Q: The target is an S1 motif domain-containing protein from Actinomycetes: MSENSSWPQFVAAHAEGGVLDGVVARVLPFGAFVEVAPGIHGLLVTGAAEVPEAGTRLPVRIERIDVERRRFSLVKA

The starting binder is an antibody Fv: VH: QVQLQESGPGLVKPSQTLSLTCSFSGFSINGEGDIEGWIRQPSGKGLEWLAHIFFGIVEFYNPSLKSRLTISKDTSKNQVSLKITSVTAADTAVYFCAHASLGPPLKSYWGQGTLVTVSS VL: DIQMTQSTSSLSASVGDRVTITCRASQSISSYLNWYQQKPGKAVKLLIYYASNLYSGVPSRFSGSGSGTDYTLTISSLQQEDFATYFCQQYYSPQWTFGQGTKLEIK

The predicted pose of the binder on its target:
Amino acid sequence: MSENSSWPQFVAAHAEGGVLDGVVARVLPFGAFVEVAPGIHGLLVTGAAEVPEAGTRLPVRIERIDVERRRFSLVKA
Amino acid sequence: QVQLQESGPGLVKPSQTLSLTCSFSGFSINGEGDIEGWIRQPSGKGLEWLAHIFFGIVEFYNPSLKSRLTISKDTSKNQVSLKITSVTAADTAVYFCAHASLGPPLKSYWGQGTLVTVSS
Amino acid sequence: DIQMTQSTSSLSASVGDRVTITCRASQSISSYLNWYQQKPGKAVKLLIYYASNLYSGVPSRFSGSGSGTDYTLTISSLQQEDFATYFCQQYYSPQWTFGQGTKLEIK
Repeated sequence: MSENSSWPQFVAAHAEGGVLDGVVARVLPFGAFVEVAPGIHGLLVTGAAEVPEAGTRLPVRIERIDVERRRFSLVKA
Repeated sequence: QVQLQESGPGLVKPSQTLSLTCSFSGFSINGEGDIEGWIRQPSGKGLEWLAHIFFGIVEFYNPSLKSRLTISKDTSKNQVSLKITSVTAADTAVYFCAHASLGPPLKSYWGQGTLVTVSS
Repeated sequence: DIQMTQSTSSLSASVGDRVTITCRASQSISSYLNWYQQKPGKAVKLLIYYASNLYSGVPSRFSGSGSGTDYTLTISSLQQEDFATYFCQQYYSPQWTFGQGTKLEIK
């Protein structure tokens, strides 16, 4: 399925915020890409000591979203 | 062919706002793992990181210049910009833009730099 | 703030020499360290990423090593085109910092 068909549904479903179940897809030195829905990733920014391992499931919350560019940042919930 | 091209005023008077633009050609800066940033080098000195924007949405700034800096990204124009307010002679430098894609594979590109002189 | 120190500001060597340039971080950076080459009038080039990985297109005479706080860049047989300034840079923190640079001059 195309990314375009799932993004509008994701935005509509999460417009009010709230806690998402995320899975760490890719680890960075100061955070991670976290998948919160199929094909939908956000950037989790942490301190280096707090970076979760790939595959970790964790609760997250959207901090900032750019709907036009289909990008969002996350914080641990 | 990948190219990053800085453009700016060349000469800026003290107290004014310095505005710089980096134009990207040869690829789109819409990549999921993209990082764009600005680095400067005063004559005869080392490199000083100024700012970068991670993945188009999270901005980080050098804390020694913090409130004076604004980085922005315009994906429709394939450009990244930097503003530095209230410039002084200490802001005279060659300004570089840079791009990294974390991959795999890792991609790293820098512009050739543009000289900005702050003088009355 | 993570400070990167290159204790040698200038180094002279001859073509064919083995050259080592050092870089020390003020705290452990877990190998999140890059090495760059800068020549006058040219774009800065990445040489080594993640302390020891050779960037695509970089000659195999360049290598990187180290861990924790202490890192090195080695040129196994110096060539005329290696005449440049070399910088280390940490990316462990999103607030990037560079070493002061080491200018490599050919005798």

Where do they meet?

A: On the target's strands and adjoining loops. CDR-H2 covers hydrophobic target residues including Leu28, Phe30 and Leu43, VL touches Pro29, Phe30 and Ala48, and the VH backbone hydrogen-bonds to Arg26, Arg64 and Arg71. Binder residues carry VH or VL and are numbered sequentially along each chain; unprefixed residues are the target's. All structures and effects on binding here are computed, not measured.

Q: Does binding rise after VH p.Ile57Val/VL p.Pro94Phe?

A: No, it is predicted to fall. In the starting design, VH Ile57 lies against Ile65, Asp66, Arg71 and Phe72, and VL Pro94 against Phe30. The mutant cannot be placed reliably, so its contacts offer no explanation. The start remains the incumbent, the best design so far.

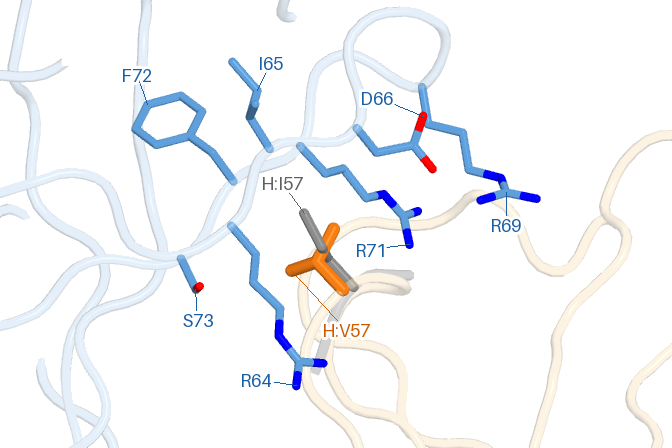
VH p.Ile57Val is shown near target Arg64, Ile65 and Phe72, with the old side chain gray, the new one orange and target residues blue. Each close-up shows one of several predicted models, with close polar atoms joined by dashes; some don't hold up in repeat predictions, and the text doesn't count them.

Q: Is the VH p.Glu32Asp/VH p.Phe54Thr mutant a worse binder than the incumbent?

A: No, it is predicted to be equivalent, and the incumbent stays. Either acid at VH 32 only grazes the target. The smaller VH Thr54 keeps Leu43 but loses Phe30, at no evident net cost.

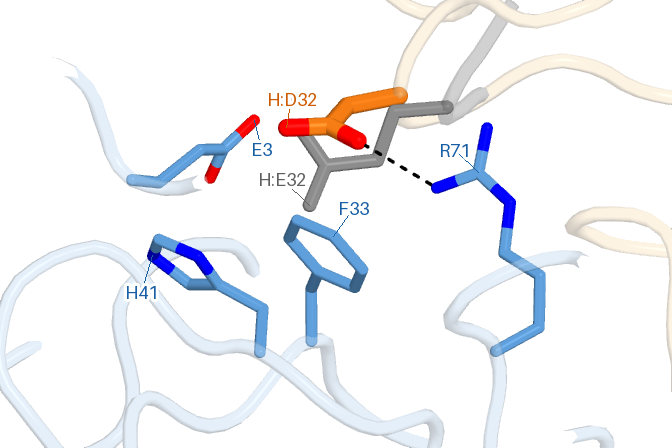
VH p.Glu32Asp is shown with target Phe33, His41 and Arg71.

Q: Is VH p.Glu32Asp/VH p.Ile57Val worth synthesizing for tighter binding?

A: Probably not; modelled binding looks unchanged. VH Asp32 forms a salt bridge with Arg71, while the shorter VH Val57 loses Ile65 and Asp66, so gain and loss may cancel. Valine being tolerated here casts suspicion on VL Phe94 in the earlier pair.

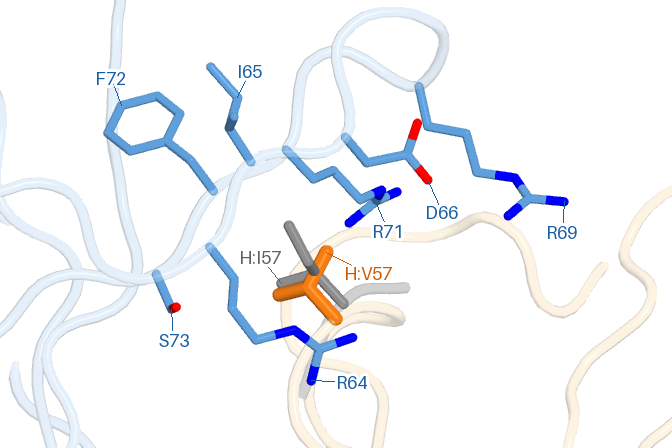
VH p.Ile57Val is shown with target Ile65, Asp66, Arg71 and Phe72.

Q: Does VH p.Asn30Asp/VH p.Gly33Ala hurt binding?

A: No, it is predicted to help, and both edits enter the incumbent. VH Ala33 rests against target Phe33, which glycine hardly reaches. VH 30 keeps its backbone hydrogen bond to Arg71, though VH Gly31 loses its own. An added methyl by an aromatic ring and a negative charge near arginine could each contribute; neither is tested alone.

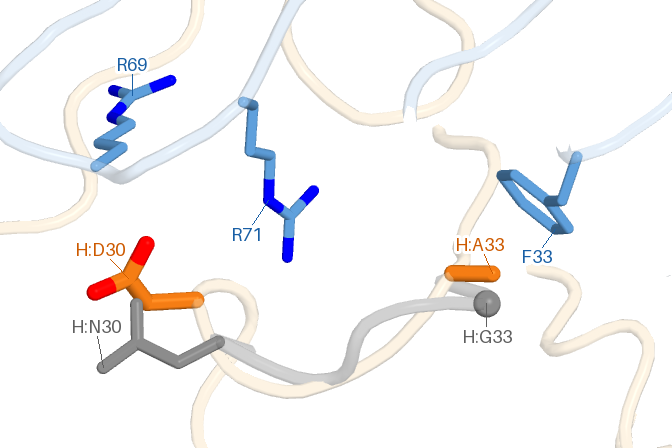
VH p.Asn30Asp/VH p.Gly33Ala is shown with target Phe33, Arg69 and Arg71.

Q: What would you expect from VH p.Gly56Tyr?

A: Expect roughly unchanged binding. Where glycine only brushes Arg71, tyrosine lies against Asp66 and Arg69 and hydrogen-bonds to the latter. The extra contacts bring no clear advantage, and the edit is left behind.

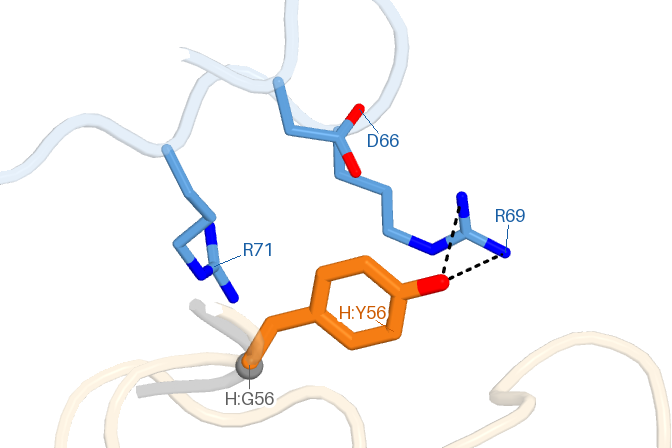
VH p.Gly56Tyr is shown with target Asp66, Arg69 and Arg71.

Q: With VH p.Gly31Glu/VH p.Val58Glu, would the complex be more or less stable?

A: Less stable, by prediction. VH 31 still only grazes Arg71. VH Glu58 keeps valine's contacts with Leu43 and Val45, adding a salt bridge to Arg64 and a hydrogen bond to Ser73. But it sits near the like-charged Glu63, and VH Glu59 loses its own bridge to Arg64. Charge may suit this partly hydrophobic spot poorly, though either edit could be responsible.

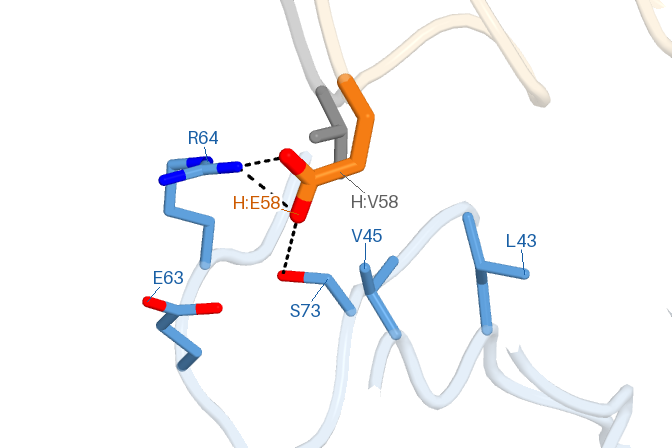
VH p.Val58Glu is shown with target Leu43, Val45, Glu63, Arg64 and Ser73.

Q: Does binding rise after VL p.Ser93Met?

A: No, predicted binding stays flat. Serine skims Phe30, and methionine skims Phe30 and Ala48, apparently burying too little to matter. The incumbent keeps serine.

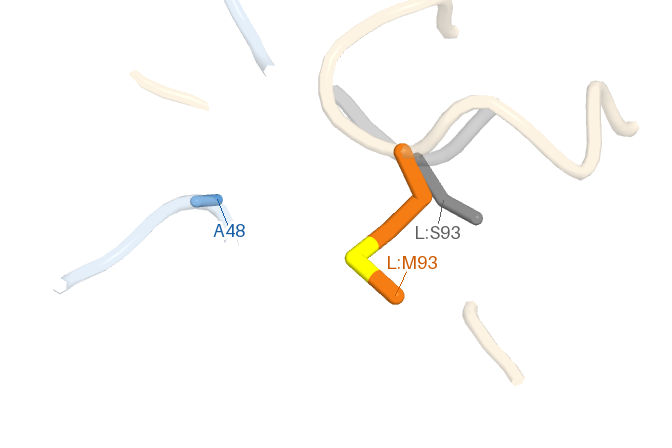
VL p.Ser93Met is shown with target Ala48.

Q: Is the VH p.Gly56Thr/VH p.Gly103Ala mutant worse than the incumbent?

A: No, it is computed to be equivalent, and is not carried forward. VH Thr56 gains contact with Arg69, but VH Ala103 lacks glycine's backbone hydrogen bond to Arg26, and VH Ala33 and VH Ile57 lose some packing. These changes may offset one another.

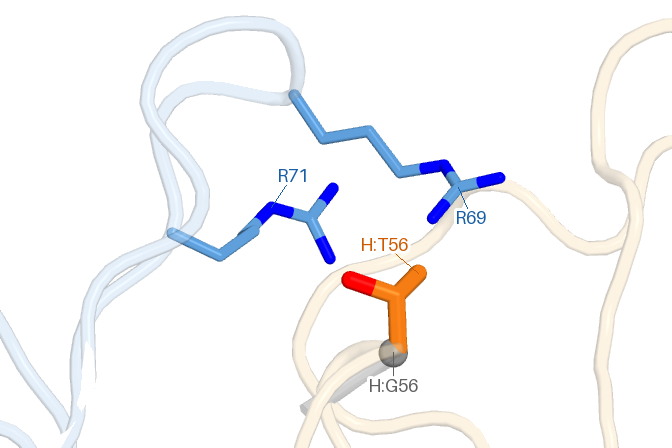
VH p.Gly56Thr is shown with target Arg69 and Arg71.

Q: Is VH p.Ala33Phe/VH p.Phe54Asn worth making if I want tighter binding?

A: No, it is predicted to bind far worse. In the incumbent, VH Ala33 meets target Phe33, and VH Phe54 covers Leu28, Phe30 and Leu43. No dependable structure emerges for the mutant, so crowding by the new ring and loss of hydrophobic cover are only guesses.

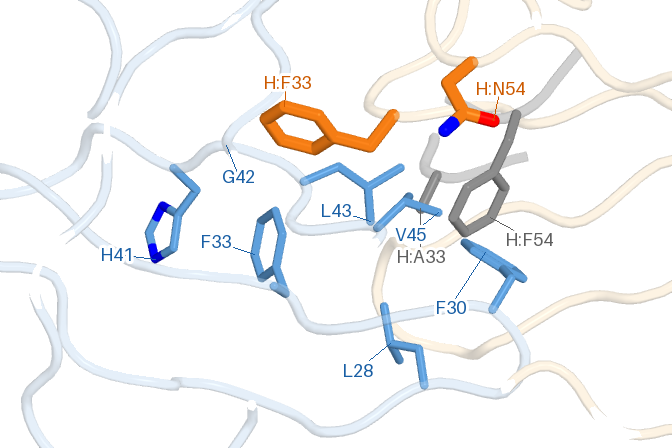
VH p.Ala33Phe/VH p.Phe54Asn is shown with target Leu28, Phe30, Phe33 and Leu43.

Q: Does VH p.Phe55Asn hurt binding?

A: No, it helps in the prediction and joins the incumbent. Asparagine keeps the Leu43 contact and the backbone hydrogen bond to Arg71, giving up the ring's packing against Phe33 and Arg71. VH Ala33 also loses Phe33, while VH Ile57 gains Ser73. A small polar residue may let CDR-H2 settle better, but the contacts alone do not explain the gain.

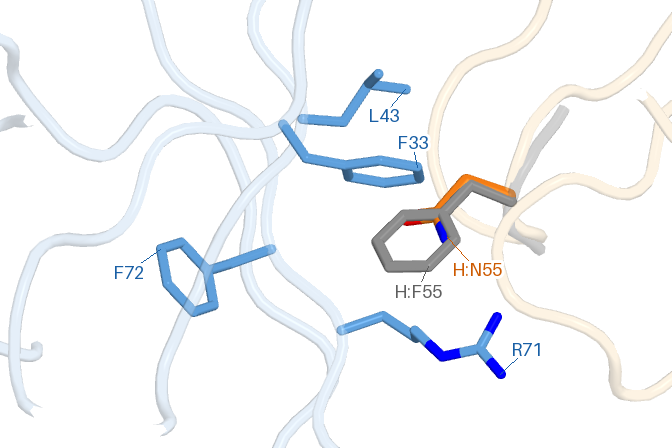
VH p.Phe55Asn is shown with target Phe33, Leu43, Arg71 and Phe72.

Q: What would you expect from VH p.Phe54Met/VL p.Pro94Ile?

A: Expect weaker binding, likely. VH Met54 holds Phe30 and Leu43 but loses Leu28, while VL Ile94 keeps Phe30 and adds Val45. VH Ile57 loses Ser73, and VH Val58 loses Leu43. Replacing a flat ring or a rigid proline may unsettle the neighboring packing.

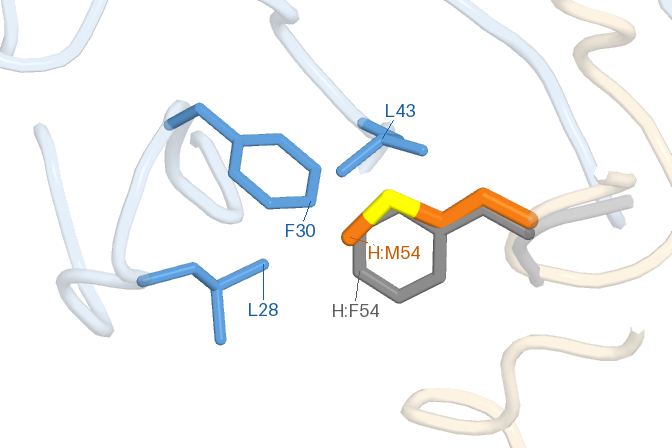
VH p.Phe54Met is shown with target Leu28, Phe30 and Leu43.

Q: Would VH p.Gly31Gln/VH p.Pro104Glu make the complex more or less stable?

A: Less stable, as modelled. VH Gln31, like glycine, hardly reaches Arg71, and VH Glu104 loses proline's faint touch on Arg26. Such marginal contacts explain little; glycine and proline may matter more for loop shape.

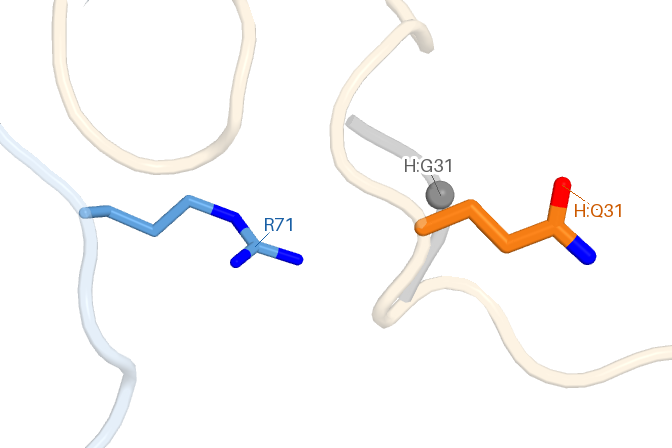
VH p.Gly31Gln is shown with target Arg71.

Q: Does binding rise with VL p.Tyr91Thr?

A: No, it is predicted to stay level, so tyrosine remains. Threonine scarcely reaches Pro29, on which the ring rests, and VH Asn55 loses its backbone hydrogen bond to Arg71. The contacts do not reveal why this is tolerated.

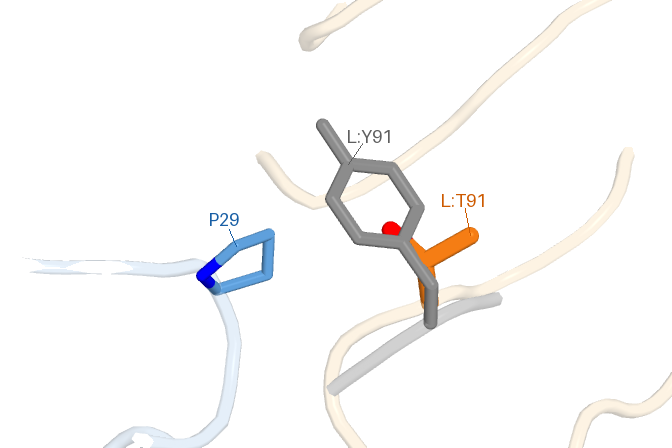
VL p.Tyr91Thr is shown with target Pro29.

Q: Is the VH p.Gly31Trp/VL p.Tyr92Leu mutant a worse binder than the incumbent?

A: Yes, far worse by prediction. VL Leu92 keeps tyrosine's contact with Ala48. VH Trp31 now presses against Arg71, and VH Asp30 loses its backbone hydrogen bond to that arginine. The bulky ring may disturb CDR-H1, although the VL edit could share the blame.

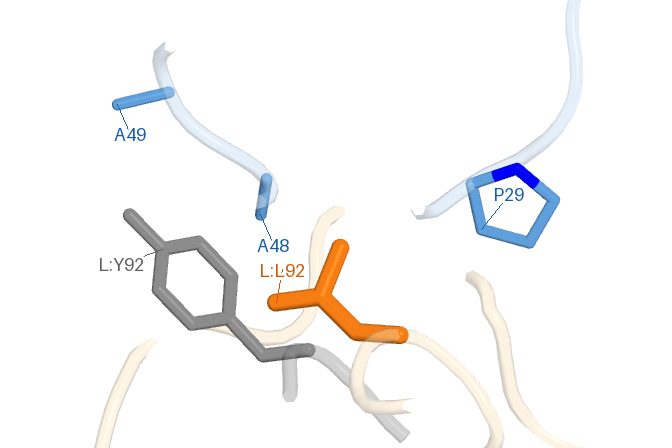
VL p.Tyr92Leu is shown with target Pro29, Ala48 and Ala49.

Q: Is VH p.Ile29Arg worth synthesizing?

A: No, it is expected to bind far worse. Isoleucine has no lasting target contact, and arginine merely brushes Arg71. Gains elsewhere, including a salt bridge from VH Asp34 to Arg71, do not explain the drop. Perhaps isoleucine supports the loop from within, or positive charge is unwelcome near Arg71.

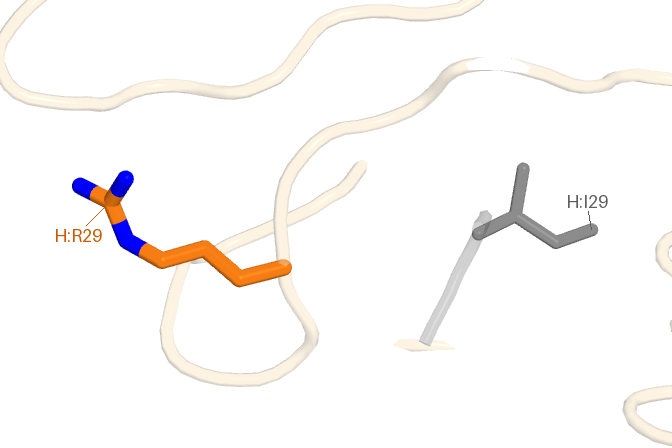
VH p.Ile29Arg is shown with the old binder laid onto the new pose.

Q: Does VH p.Phe60Leu/VH p.Ala100Met hurt binding?

A: No, it is predicted to help, and this mutant becomes the incumbent. VH Phe60 lies against Phe30 and Val45, whereas leucine makes no persistent contact, nor does either residue at VH 100. The benefit may be indirect, through packing within the antibody, and cannot be assigned to either edit.

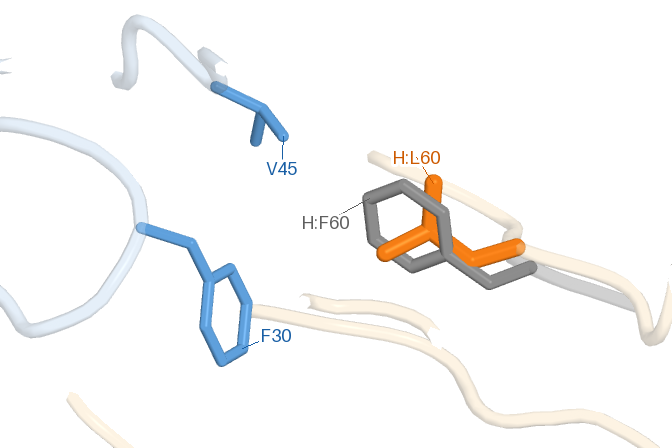
VH p.Phe60Leu is shown with target Phe30 and Val45.

Q: Which design ranks best overall?

A: The one carrying VH p.Asn30Asp/VH p.Gly33Ala/VH p.Phe55Asn/VH p.Phe60Leu/VH p.Ala100Met, with VL unchanged. Its predicted binding is far better than the start's, and its interface is modelled with moderate confidence.

Its sequence is: VH: QVQLQESGPGLVKPSQTLSLTCSFSGFSIDGEADIEGWIRQPSGKGLEWLAHIFNGIVELYNPSLKSRLTISKDTSKNQVSLKITSVTAADTAVYFCAHMSLGPPLKSYWGQGTLVTVSS VL: DIQMTQSTSSLSASVGDRVTITCRASQSISSYLNWYQQKPGKAVKLLIYYASNLYSGVPSRFSGSGSGTDYTLTISSLQQEDFATYFCQQYYSPQWTFGQGTKLEIK

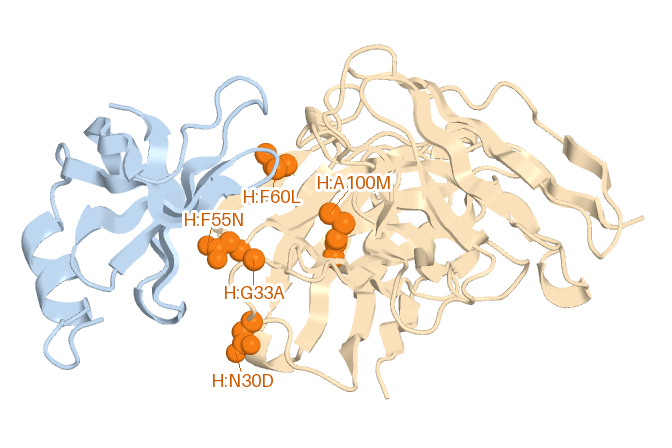
The whole complex is shown with the target pale blue, the binder pale orange and side chains that differ from the start as orange spheres.

Q: What does this target want from a binder?

A: The predictions favor a hydrophobic CDR-H2 center: VH Phe54 over Leu28, Phe30 and Leu43, with aliphatic VH Ile57 and VH Val58 also around Leu43, although smaller residues at VH 54 and VH 57 are tolerated alongside VH Asp32. They prefer asparagine to phenylalanine at VH 55, the only gain traced to a single edit. Acidic VH Asp30 with small VH Ala33 is favored as a pair, as is VH Leu60 with VH Met100.

Around that center, the backbones of VH Asp30 and VH Asn55 hydrogen-bond to Arg71 and that of VH Gly103 to Arg26, while VH Glu59 pairs with Arg64. VL tyrosines cover Pro29 and Ala48, and VL Pro94 meets Phe30.

Larger side chains at VH 56 or VL 93 bring no predicted gain. The predictions argue against arginine at VH 29 and, less surely because those edits come in pairs, against replacing VH Gly31 or VL Pro94, putting a bulky ring at VH 33, or placing an acid at VH 58.